# Substitutions in a nanobody against a Pseudomonas protein

The target is a pyrroline-5-carboxylate reductase catalytic N-terminal domain-containing protein from Pseudomonas.

Target sequence: MSRTLFLIFAGMVLCTSQAMADSLKLSVIGAGNVGGTLGTLWVKAGHSVMFSSRHPEELDDLVKSAGPNARAGTVSEAAAWGDVIVLSVPYGAMPALSEQLKGKLDGKVVFSTSNPFSGRDGDIGRKALDTGVALADQQYLPGIHLARAFNAIGFASMKDQSGQGKALPVFADDAQARDMGARLVRDAGFVPVLFPLARANEGLPGGPLAGIWSEAELKGKLAP

Starting nanobody, numbered sequentially along the chain: QVQLVESGGGLVQAGGSLRLSCAASGYTSGLEWMGWFRQAPGKEREGVAAMYLDFDIPLYADSVKGRFTISRDKGKNTVYLQMDSLKPEDTATYYCAADDGGDNGTLKFHWGQGTQVTVSS

This is the structural model for those sequences.
């Protein structure tokens, strides 16, 4: 009698423990292929996600497909709502977003998946690459706790490789950004390996940390 | 797979105007960026104007700012380049380009076949 009740209770505890894991409010600015894919993975991991764009009414299909903890909002609503702000915009949009969000992200963790491409983003992209992408992010959005990840992996691979024990670099310096950056990579189904923000350009397409790794391979890259 | 069809090129006198259009088809994922490049004989292809489609944010080369306007048709993946106050230096083949965000993290452009713009003195 008591052994059967214990097994049922243990099964219920496992289910509730998974459902009661720390839940974050994640605001995803940029609901394109990358933001949509990562936001959906985070909804499935138990987070609340607000997808945002200039036209949030156009996000209904994404919200429905992502799950019951997904919602849509404007960029300004997302900036106010989230515990963590996920940037998933083409880099050429950063000056306009900086102007719109100036002073609204102070003290927040910002998790950037956004990449500068000089061919697409012109001088904005070229200057960000030359300055260093992490420093450029902080110049556009002063006062943030910056993490960068998912900068050299396609959205289809984010979906298909999730939960396969693959490792990705996370670039962050301060304790809040390191903790939250690693958590978001883990909750998307990857093994986080932390690197200093000074190495963030190495995680861009074509860089020495670009791509998907085994944990051992990527940890071997920690020494310069 | 993505096909881009430019139209609207031609011969125009200096100070005149032309409007280029580019219609995209055959894409399976959303397009994130569409833009215009140009190439004069003996010169490298250069960026002219672009649109970040999810944000309606235009980007212009300094040489065309204030003279050229990029716009889009929201019901279709069609972008337009209104070219005003044309100069002989604007003479080139104009190419439409698109980034569909395929295997993301790698920039891949799809290109149109180009349309000729000739500005006579």
């Amino acid at each position: 009698m008591s052994r059967t009740l214990f097994l049922i209770f243990a099964g219920m505890v496992l289910c509730t423990s998974q459902a009661m894991a720390d839940s974050l409010k994640l605001s995803v600015i940029g609901a394109g292929n990358v933001g949509g894919t990562l936001g959906t993975l985070w909804v499935k991991a138990g987070h609340s996600v607000m997808f945002s764009s200039r036209h949030p009414e156009e996000l209904d299909d994404l919200v429905k497909s992502a799950g019951p903890n997904a919602r849509a909002g404007t960029v300004s609503e997302a900036a106010a709502w989230g515990d963590v702000i996920v940037l998933s915009v083409p880099y050429g949009a950063m000056p306009a977003l900086s102007e719109q969000l100036k002073g609204k992200l102070d003290g927040k963790v910002v998790f950037s998946t956004s990449n500068p491409f000089s061919g697409r983003d012109g001088d904005i992209g070229r200057k960000a690459l030359d300055t260093g992408v992490a420093l450029a992010d902080q110049q556009y959005l002063p006062g943030i706790h910056l993490a960068r990840a998912f900068n050299a992996i396609g959205f289809a691979s984010m979906k298909d490789q999730s939960g396969q024990g693959k490792a990705l670099p996370v670039f962050a310096d301060d304790a809040q950004a390191r903790d939250m950056g690693a958590r978001l990579v883990r909750d998307a189904g990857f093994v986080p390996v932390l690197f200093p923000l000074a190495r963030a350009n190495e995680g861009l397409p074509g860089g020495p940390l670009a791509g998907i790794w085994s944990e051992a391979e990527l940890k071997g890259k920690l020494a310069p | 797979q993505v096909q881009l069809v430019e139209s609207g090129g031609g011969l125009v006198q200096a100070g005149g105007s032309l409007r280029l259009s580019c219609a995209a088809s055959g894409y399976t994922s959303g397009l994130e960026w569409m833009g215009w490049f140009r190439q004069a004989p003996g010169k490298e292809r250069e960026g002219v104007a672009a649109m970040y489609l999810d944000f309606d944010i235009p980007l212009y080369a300094d040489s065309v700012k204030g003279r050229f306007t990029i716009s889009r048709d929201k019901g279709k993946n069609t972008v337009y380049l209104q070219m005003d106050s044309l100069k002989p230096e604007d003479t080139a083949t104009y190419y439409c380009a698109a980034d569909d965000g395929g295997d993301n993290g790698t920039l891949k452009f799809h290109w149109g076949q180009g349309t000729q713009v000739t500005v006579s003195s």

Every structure and binding effect described here is a computational prediction, not a measurement.

## 1. Asp100→Gly

How would you characterise the effect of Asp100→Gly, in the binder's CDR3, on binding to the target?

Prediction: Neutral; modelled binding is essentially unaltered. Asp100 only grazes target Asn33, and glycine does the same, which suggests that the acidic side chain contributes little. The starting design remains the template, the best design so far, on which each mutant is built.

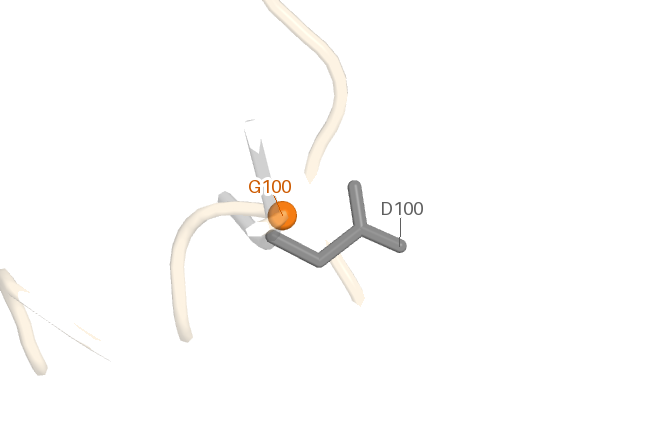
Asp100→Gly, with the old side chain gray and the new one orange; target residues, blue in other close-ups, are too distant to be drawn. Dashes in these pictures mark polar contacts in a single prediction; the discussion ignores those that don't recur across predictions.

## 2. Asp54→Glu

True or false: compared with the template, Asp54→Glu in CDR2 changes binding very little?

Prediction: False; computed binding improves. Aspartate only brushes target Gly32 and Arg54, whereas glutamate lies against target Gly30, Ala31 and Ser53 and hydrogen-bonds to the Ala31 backbone. Next door, binder Phe55 gains contact with target Gly30, Ser53 and Arg54. The extra methylene probably lets the same charged group reach these loops. Glu54 enters the template.

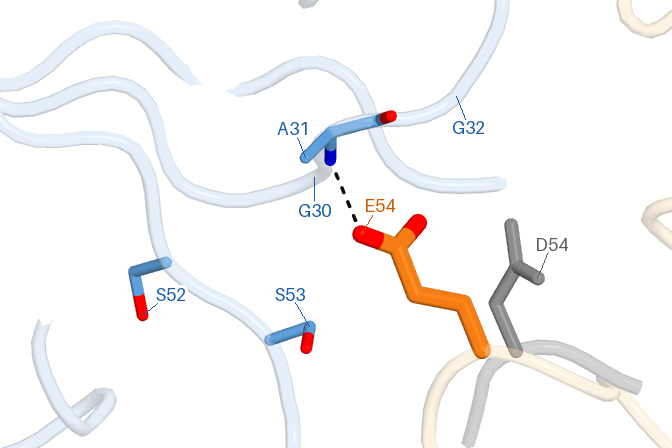
Asp54→Glu beside target Gly30, Ala31, Gly32, Ser52 and Ser53.

## 3. Asp56→Thr

True or false: the CDR2 mutant Asp56→Thr would outperform the template in binding the target?

Prediction: False; it is expected to underperform by a wide margin. Asp56 hydrogen-bonds to target His55, while threonine finds no lasting partner. Binder Glu54 and Phe55 both lose target Gly30, and Phe55 also gives up target Ser53 while gaining Pro90. A neutral, branched side chain seems unable to replace the carboxylate in holding this part of CDR2 in place. Asp56 stays.

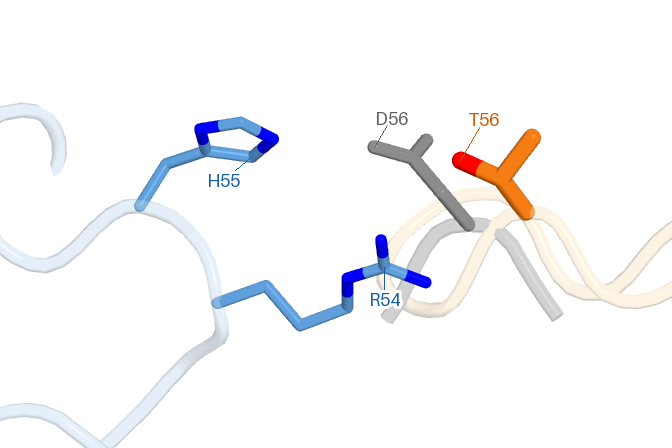
Asp56→Thr with target Arg54 and His55.

## 4. Tyr52→Trp, Gly101→Met, Asp103→Thr and Asn104→Glu

How is the thermodynamic favourability of binding affected by Tyr52→Trp in CDR2 together with Gly101→Met, Asp103→Thr and Asn104→Glu in CDR3?

Prediction: It goes down sharply in the model. In the template, Tyr52 rests on target Pro90, Gly92, Ala93 and Arg120 and hydrogen-bonds to Asp121. The Gly101 backbone bonds to target Asn33, and Asp103 meets target Gly154 and Phe155. Asn104 sits against target Val34 and Asn151, bonding to Asn115 and the backbones of Thr113 and Phe150.

The mutant cannot be placed reliably on the target, so its contacts are unknown. Three larger side chains may crowd the interface, but no single substitution can be blamed. None is kept.

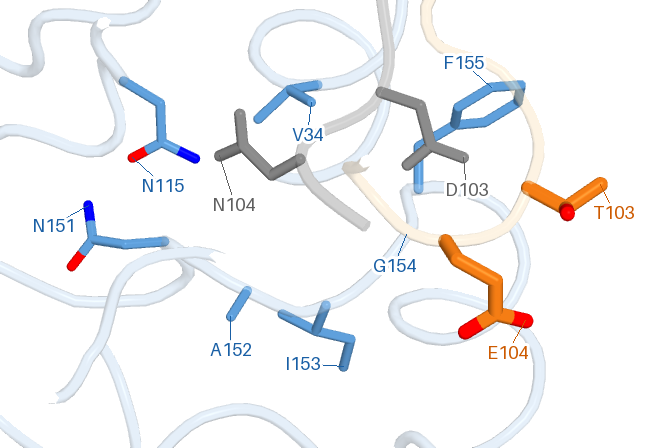
Asn104→Glu and Asp103→Thr, with the mutant laid onto the template's pose, near target Val34, Asn115 and Asn151 to Phe155.

## 5. Leu107→Met

Would the CDR3 mutant Leu107→Met bind the target better or worse than the template?

Prediction: Neither; predicted binding is about the same. Both side chains lean on target Phe117 and Arg120, so either hydrophobic residue appears to serve. Elsewhere, target Arg54 gains a salt bridge with binder Asp56 and loses contact with binder Phe55. The template keeps Leu107.

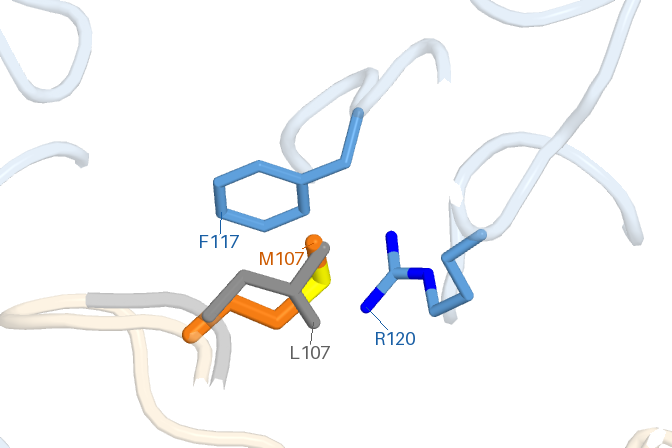
Leu107→Met next to target Phe117 and Arg120.

## 6. Gly105→Ile

What is the effect of Gly105→Ile, in CDR3, on binding to the target?

Prediction: Favourable; modelled binding improves. Glycine only skims target Ile153, Gly154 and Pro205, while isoleucine settles against all three and Ala152. Its nonpolar bulk probably fills space that glycine leaves empty.

The binder also gains a hydrogen bond from its Asn104 backbone to target Asn115, and contact between its Leu107 and target Gly119. Some interactions lapse, including the bond from binder Gly101 to target Asn33. Ile105 joins Glu54 in the template.

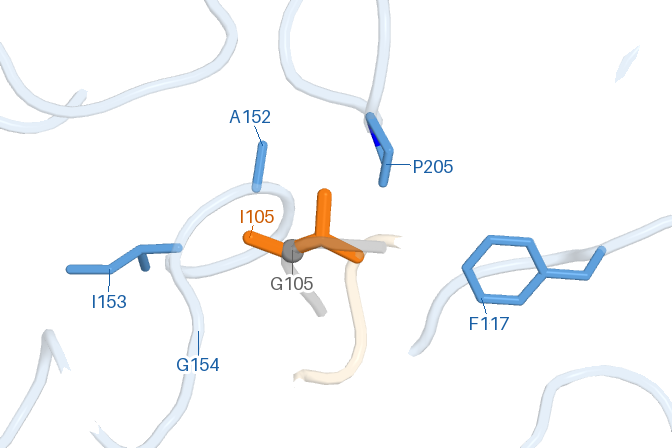
Gly105→Ile among target Phe117, Ala152, Ile153, Gly154 and Pro205.

## 7. Asp56→Asn, Ile57→Met, Asp103→Thr and Asn104→Val

True or false: a mutant with Asp56→Asn and Ile57→Met in CDR2, plus Asp103→Thr and Asn104→Val in CDR3, would outperform the template?

Prediction: False; its computed binding is far poorer. Uncharged Asn56 loses the salt bridge to target Arg54 and the hydrogen bond to His55. Ile57 covers target Ala93, Ala96 and Leu97, but methionine retains only Ala93. Thr103 drops an already faint contact, and Val104 leaves target Val34 and Asn115, merely brushing Asn151 to Gly154 and Pro205.

The whole binder shifts on the target. Weakened anchoring in both loops is a plausible cause, though the four effects cannot be separated. The template is unchanged.

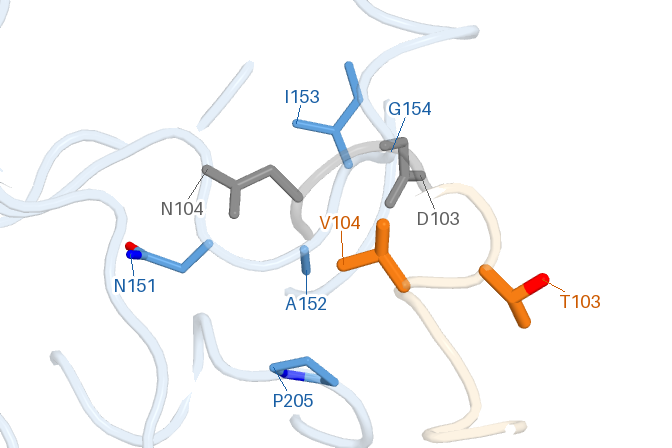
Asn104→Val and Asp103→Thr, with the old binder laid onto the new pose, near target Asn151 to Gly154 and Pro205.

## 8. Asn104→Asp

True or false: Asn104→Asp, in CDR3, would give a stronger binder than the template?

Prediction: False; it is predicted to bind less well. Aspartate still touches target Val34, but the hydrogen bond from its backbone to target Asn115 disappears. Binder Asp99 also loses its salt bridge with target Arg120, and Ile105 parts from target Gly154. Since the shape hardly changes, this site probably disfavours a negative charge or needs the amide's hydrogen-bond donor. Asn104 is retained.

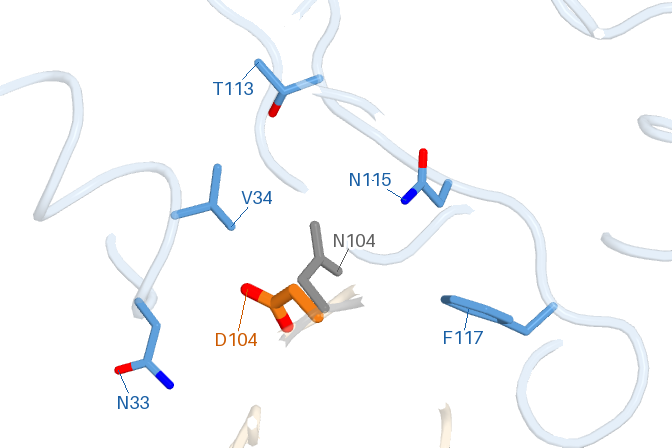
Asn104→Asp with target Asn33, Val34, Thr113, Asn115 and Phe117.

## 9. Tyr52→Asn

How does Tyr52→Asn, in CDR2, affect the thermodynamic favourability of binding?

Prediction: It is computed to fall steeply. Tyrosine spans target Pro90, Gly92, Ala93 and Arg120, with hydrogen bonds to Asp121 and the Arg120 backbone. Asparagine scarcely reaches Pro90. Binder Phe55 and Ile105 also lose target Leu97 and Pro205, respectively, and new bonds from binder Asn104 to the target backbone do not compensate. A small polar group probably cannot replace the ring's broad packing surface, and the mutant is set aside.

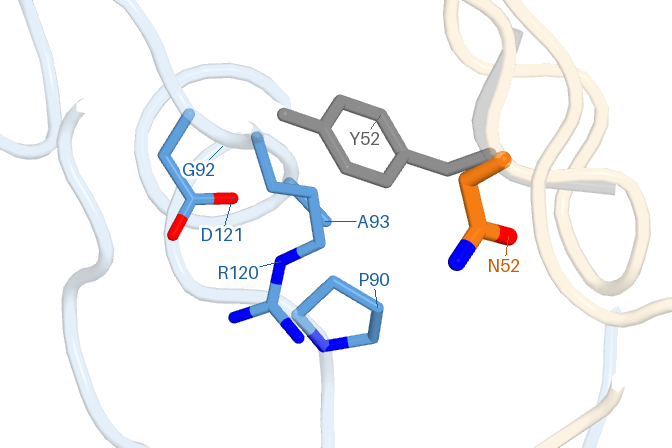
Tyr52→Asn beside target Pro90, Gly92, Ala93, Arg120 and Asp121.

## 10. Tyr52→Phe, Asp99→Ala, Asp103→Gln and Leu107→Ile

Would a mutant combining Tyr52→Phe in CDR2 with Asp99→Ala, Asp103→Gln and Leu107→Ile in CDR3 bind better or worse than the template?

Prediction: Better, according to the model. Phe52 gives up tyrosine's hydrogen bonds but preserves its packing, and Ala99 forfeits the salt bridge to target Arg120. Gln103 only grazes target Phe155, while Ile107 holds target Phe117 and Arg120 but not Gly119. Elsewhere, binder Gly101 regains its backbone bond to target Asn33, and Asn104 meets target Gly154 and bonds to the Phe155 backbone.

The contacts at the substituted positions do not explain the gain. CDR3 may sit better with two fewer negative charges, but no substitution can take the credit alone. All four pass into the template.

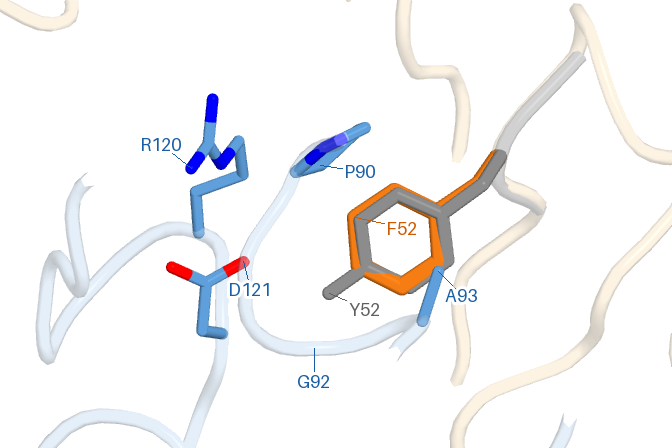
Tyr52→Phe beside target Pro90, Gly92, Ala93, Arg120 and Asp121.

## 11. Ser29→Gly

How would you describe the effect of Ser29→Gly, in CDR1, on binding?

Prediction: Neutral; expected binding is much the same. Neither residue makes lasting contact with the target, which probably explains the tolerance. Binder Phe109 picks up target Gly119 without evident benefit, and Ser29 stays.

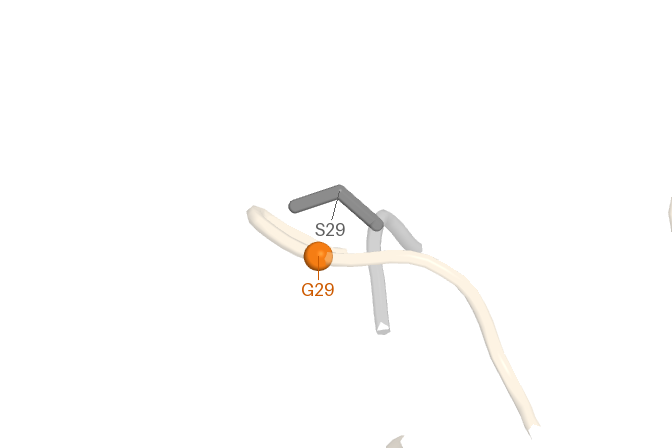
Ser29→Gly, with no target residue near enough to be drawn.

## 12. Phe52→Met, Glu54→His, Asp56→Tyr and Ile107→Tyr

True or false: Phe52→Met, Glu54→His and Asp56→Tyr in CDR2, with Ile107→Tyr in CDR3, change the template's binding very little?

Prediction: False; modelled binding deteriorates. Met52 loses target Arg120. His54 keeps a backbone bond with target Arg54 but lacks glutamate's contacts with target Gly30, Ala31 and Ser53. Tyr56 lies along target Arg54, His55 and Glu58, exchanging the salt bridge and His55 hydrogen bond for a bond to Glu58.

Tyr107 adds a bond to the backbone of target Arg120, and binder Lys74 gains a salt bridge with target Glu57. The CDR2 losses may outweigh such additions, although the individual effects are unresolved. Nothing is carried forward.

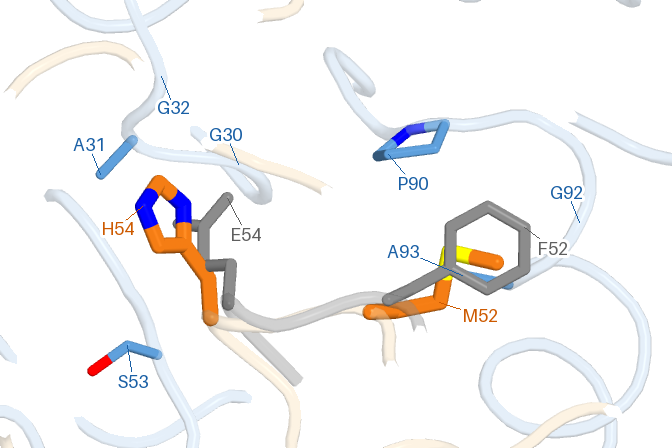
Glu54→His and Phe52→Met near target Gly30 to Gly32, Ser53, Pro90, Gly92 and Ala93.

## 13. Trp33→Ala

True or false: the CDR1 mutant Trp33→Ala would outperform the template in binding the target?

Prediction: False; the two are predicted to roughly tie. Tryptophan presses against target Arg120 and hydrogen-bonds to its backbone, whereas alanine hardly reaches it. New contacts, including those of binder Gln103 with target Phe155 and Ala156, may offset the loss, or the tryptophan may simply contribute little. The template retains Trp33.

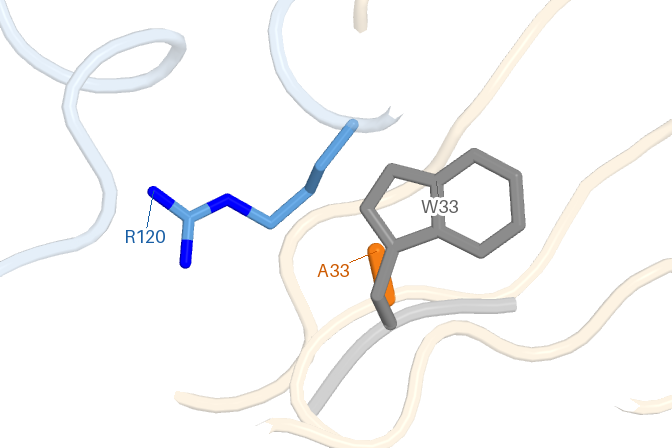
Trp33→Ala next to target Arg120.

## 14. Gly30→Asn

What happens to the thermodynamic favourability of binding with Gly30→Asn in the binder's CDR1?

Prediction: It is essentially unaffected in the model. Neither residue engages the target steadily, so the added amide apparently has nothing to bind. The glycine stays.

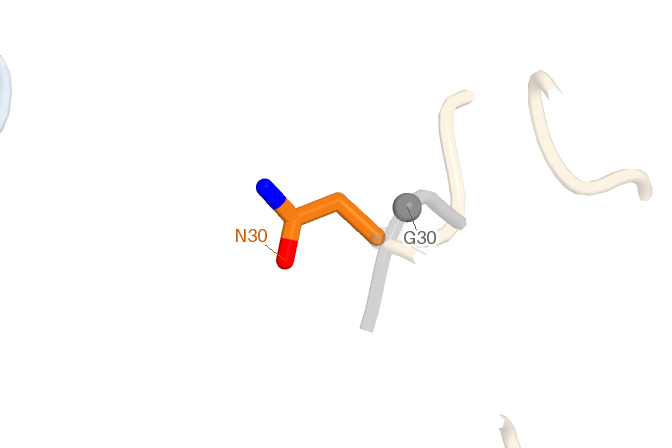
Binder Gly30→Asn, with no target residue close enough to show.

## What does this target want from a binder?

The best design overall is mutant 10, which is predicted to bind far better than the starting nanobody and has a confidently modelled interface. It carries Tyr52→Phe, Asp54→Glu, Asp99→Ala, Asp103→Gln, Gly105→Ile and Leu107→Ile.

Final sequence: QVQLVESGGGLVQAGGSLRLSCAASGYTSGLEWMGWFRQAPGKEREGVAAMFLEFDIPLYADSVKGRFTISRDKGKNTVYLQMDSLKPEDTATYYCAAADGGQNITIKFHWGQGTQVTVSS

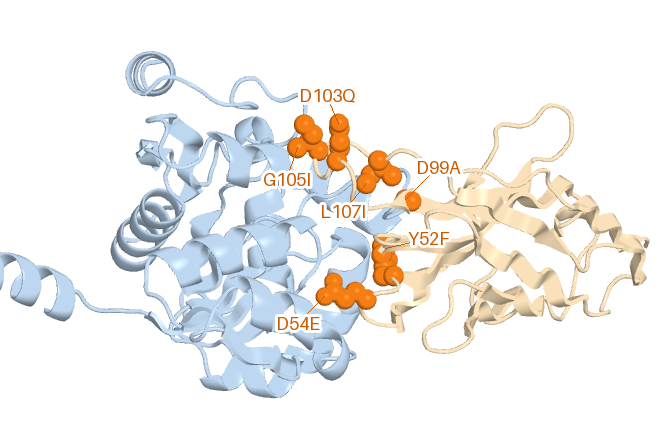
The whole final complex, with the target pale blue, the binder pale orange and the side chains that differ from the start as orange spheres.

The predictions favour an interface carried by CDR2 and CDR3. In CDR2, they favour a phenyl ring at position 52 against target Pro90, Gly92, Ala93 and Arg120, with the hydroxyl apparently optional. Glutamate suits position 54, where it reaches the backbone of target Ala31, and aspartate suits 56, facing target Arg54 and His55. Binder Phe55 and Ile57 cover hydrophobic surface around target Leu97, though neither is tested alone.

In CDR3, they favour a neutral amide at 104, near target Val34 and Phe155, and isoleucine at 105, against target Ala152, Ile153 and Pro205. A medium-sized hydrophobic residue serves at 107, beside target Phe117 and Arg120. The substitutions tried at binder positions 29, 30, 33 and 100 make little difference.

For predicted binding, the things to avoid are a small polar residue at 52, loss of the carboxylate at 56 and a negative charge at 104.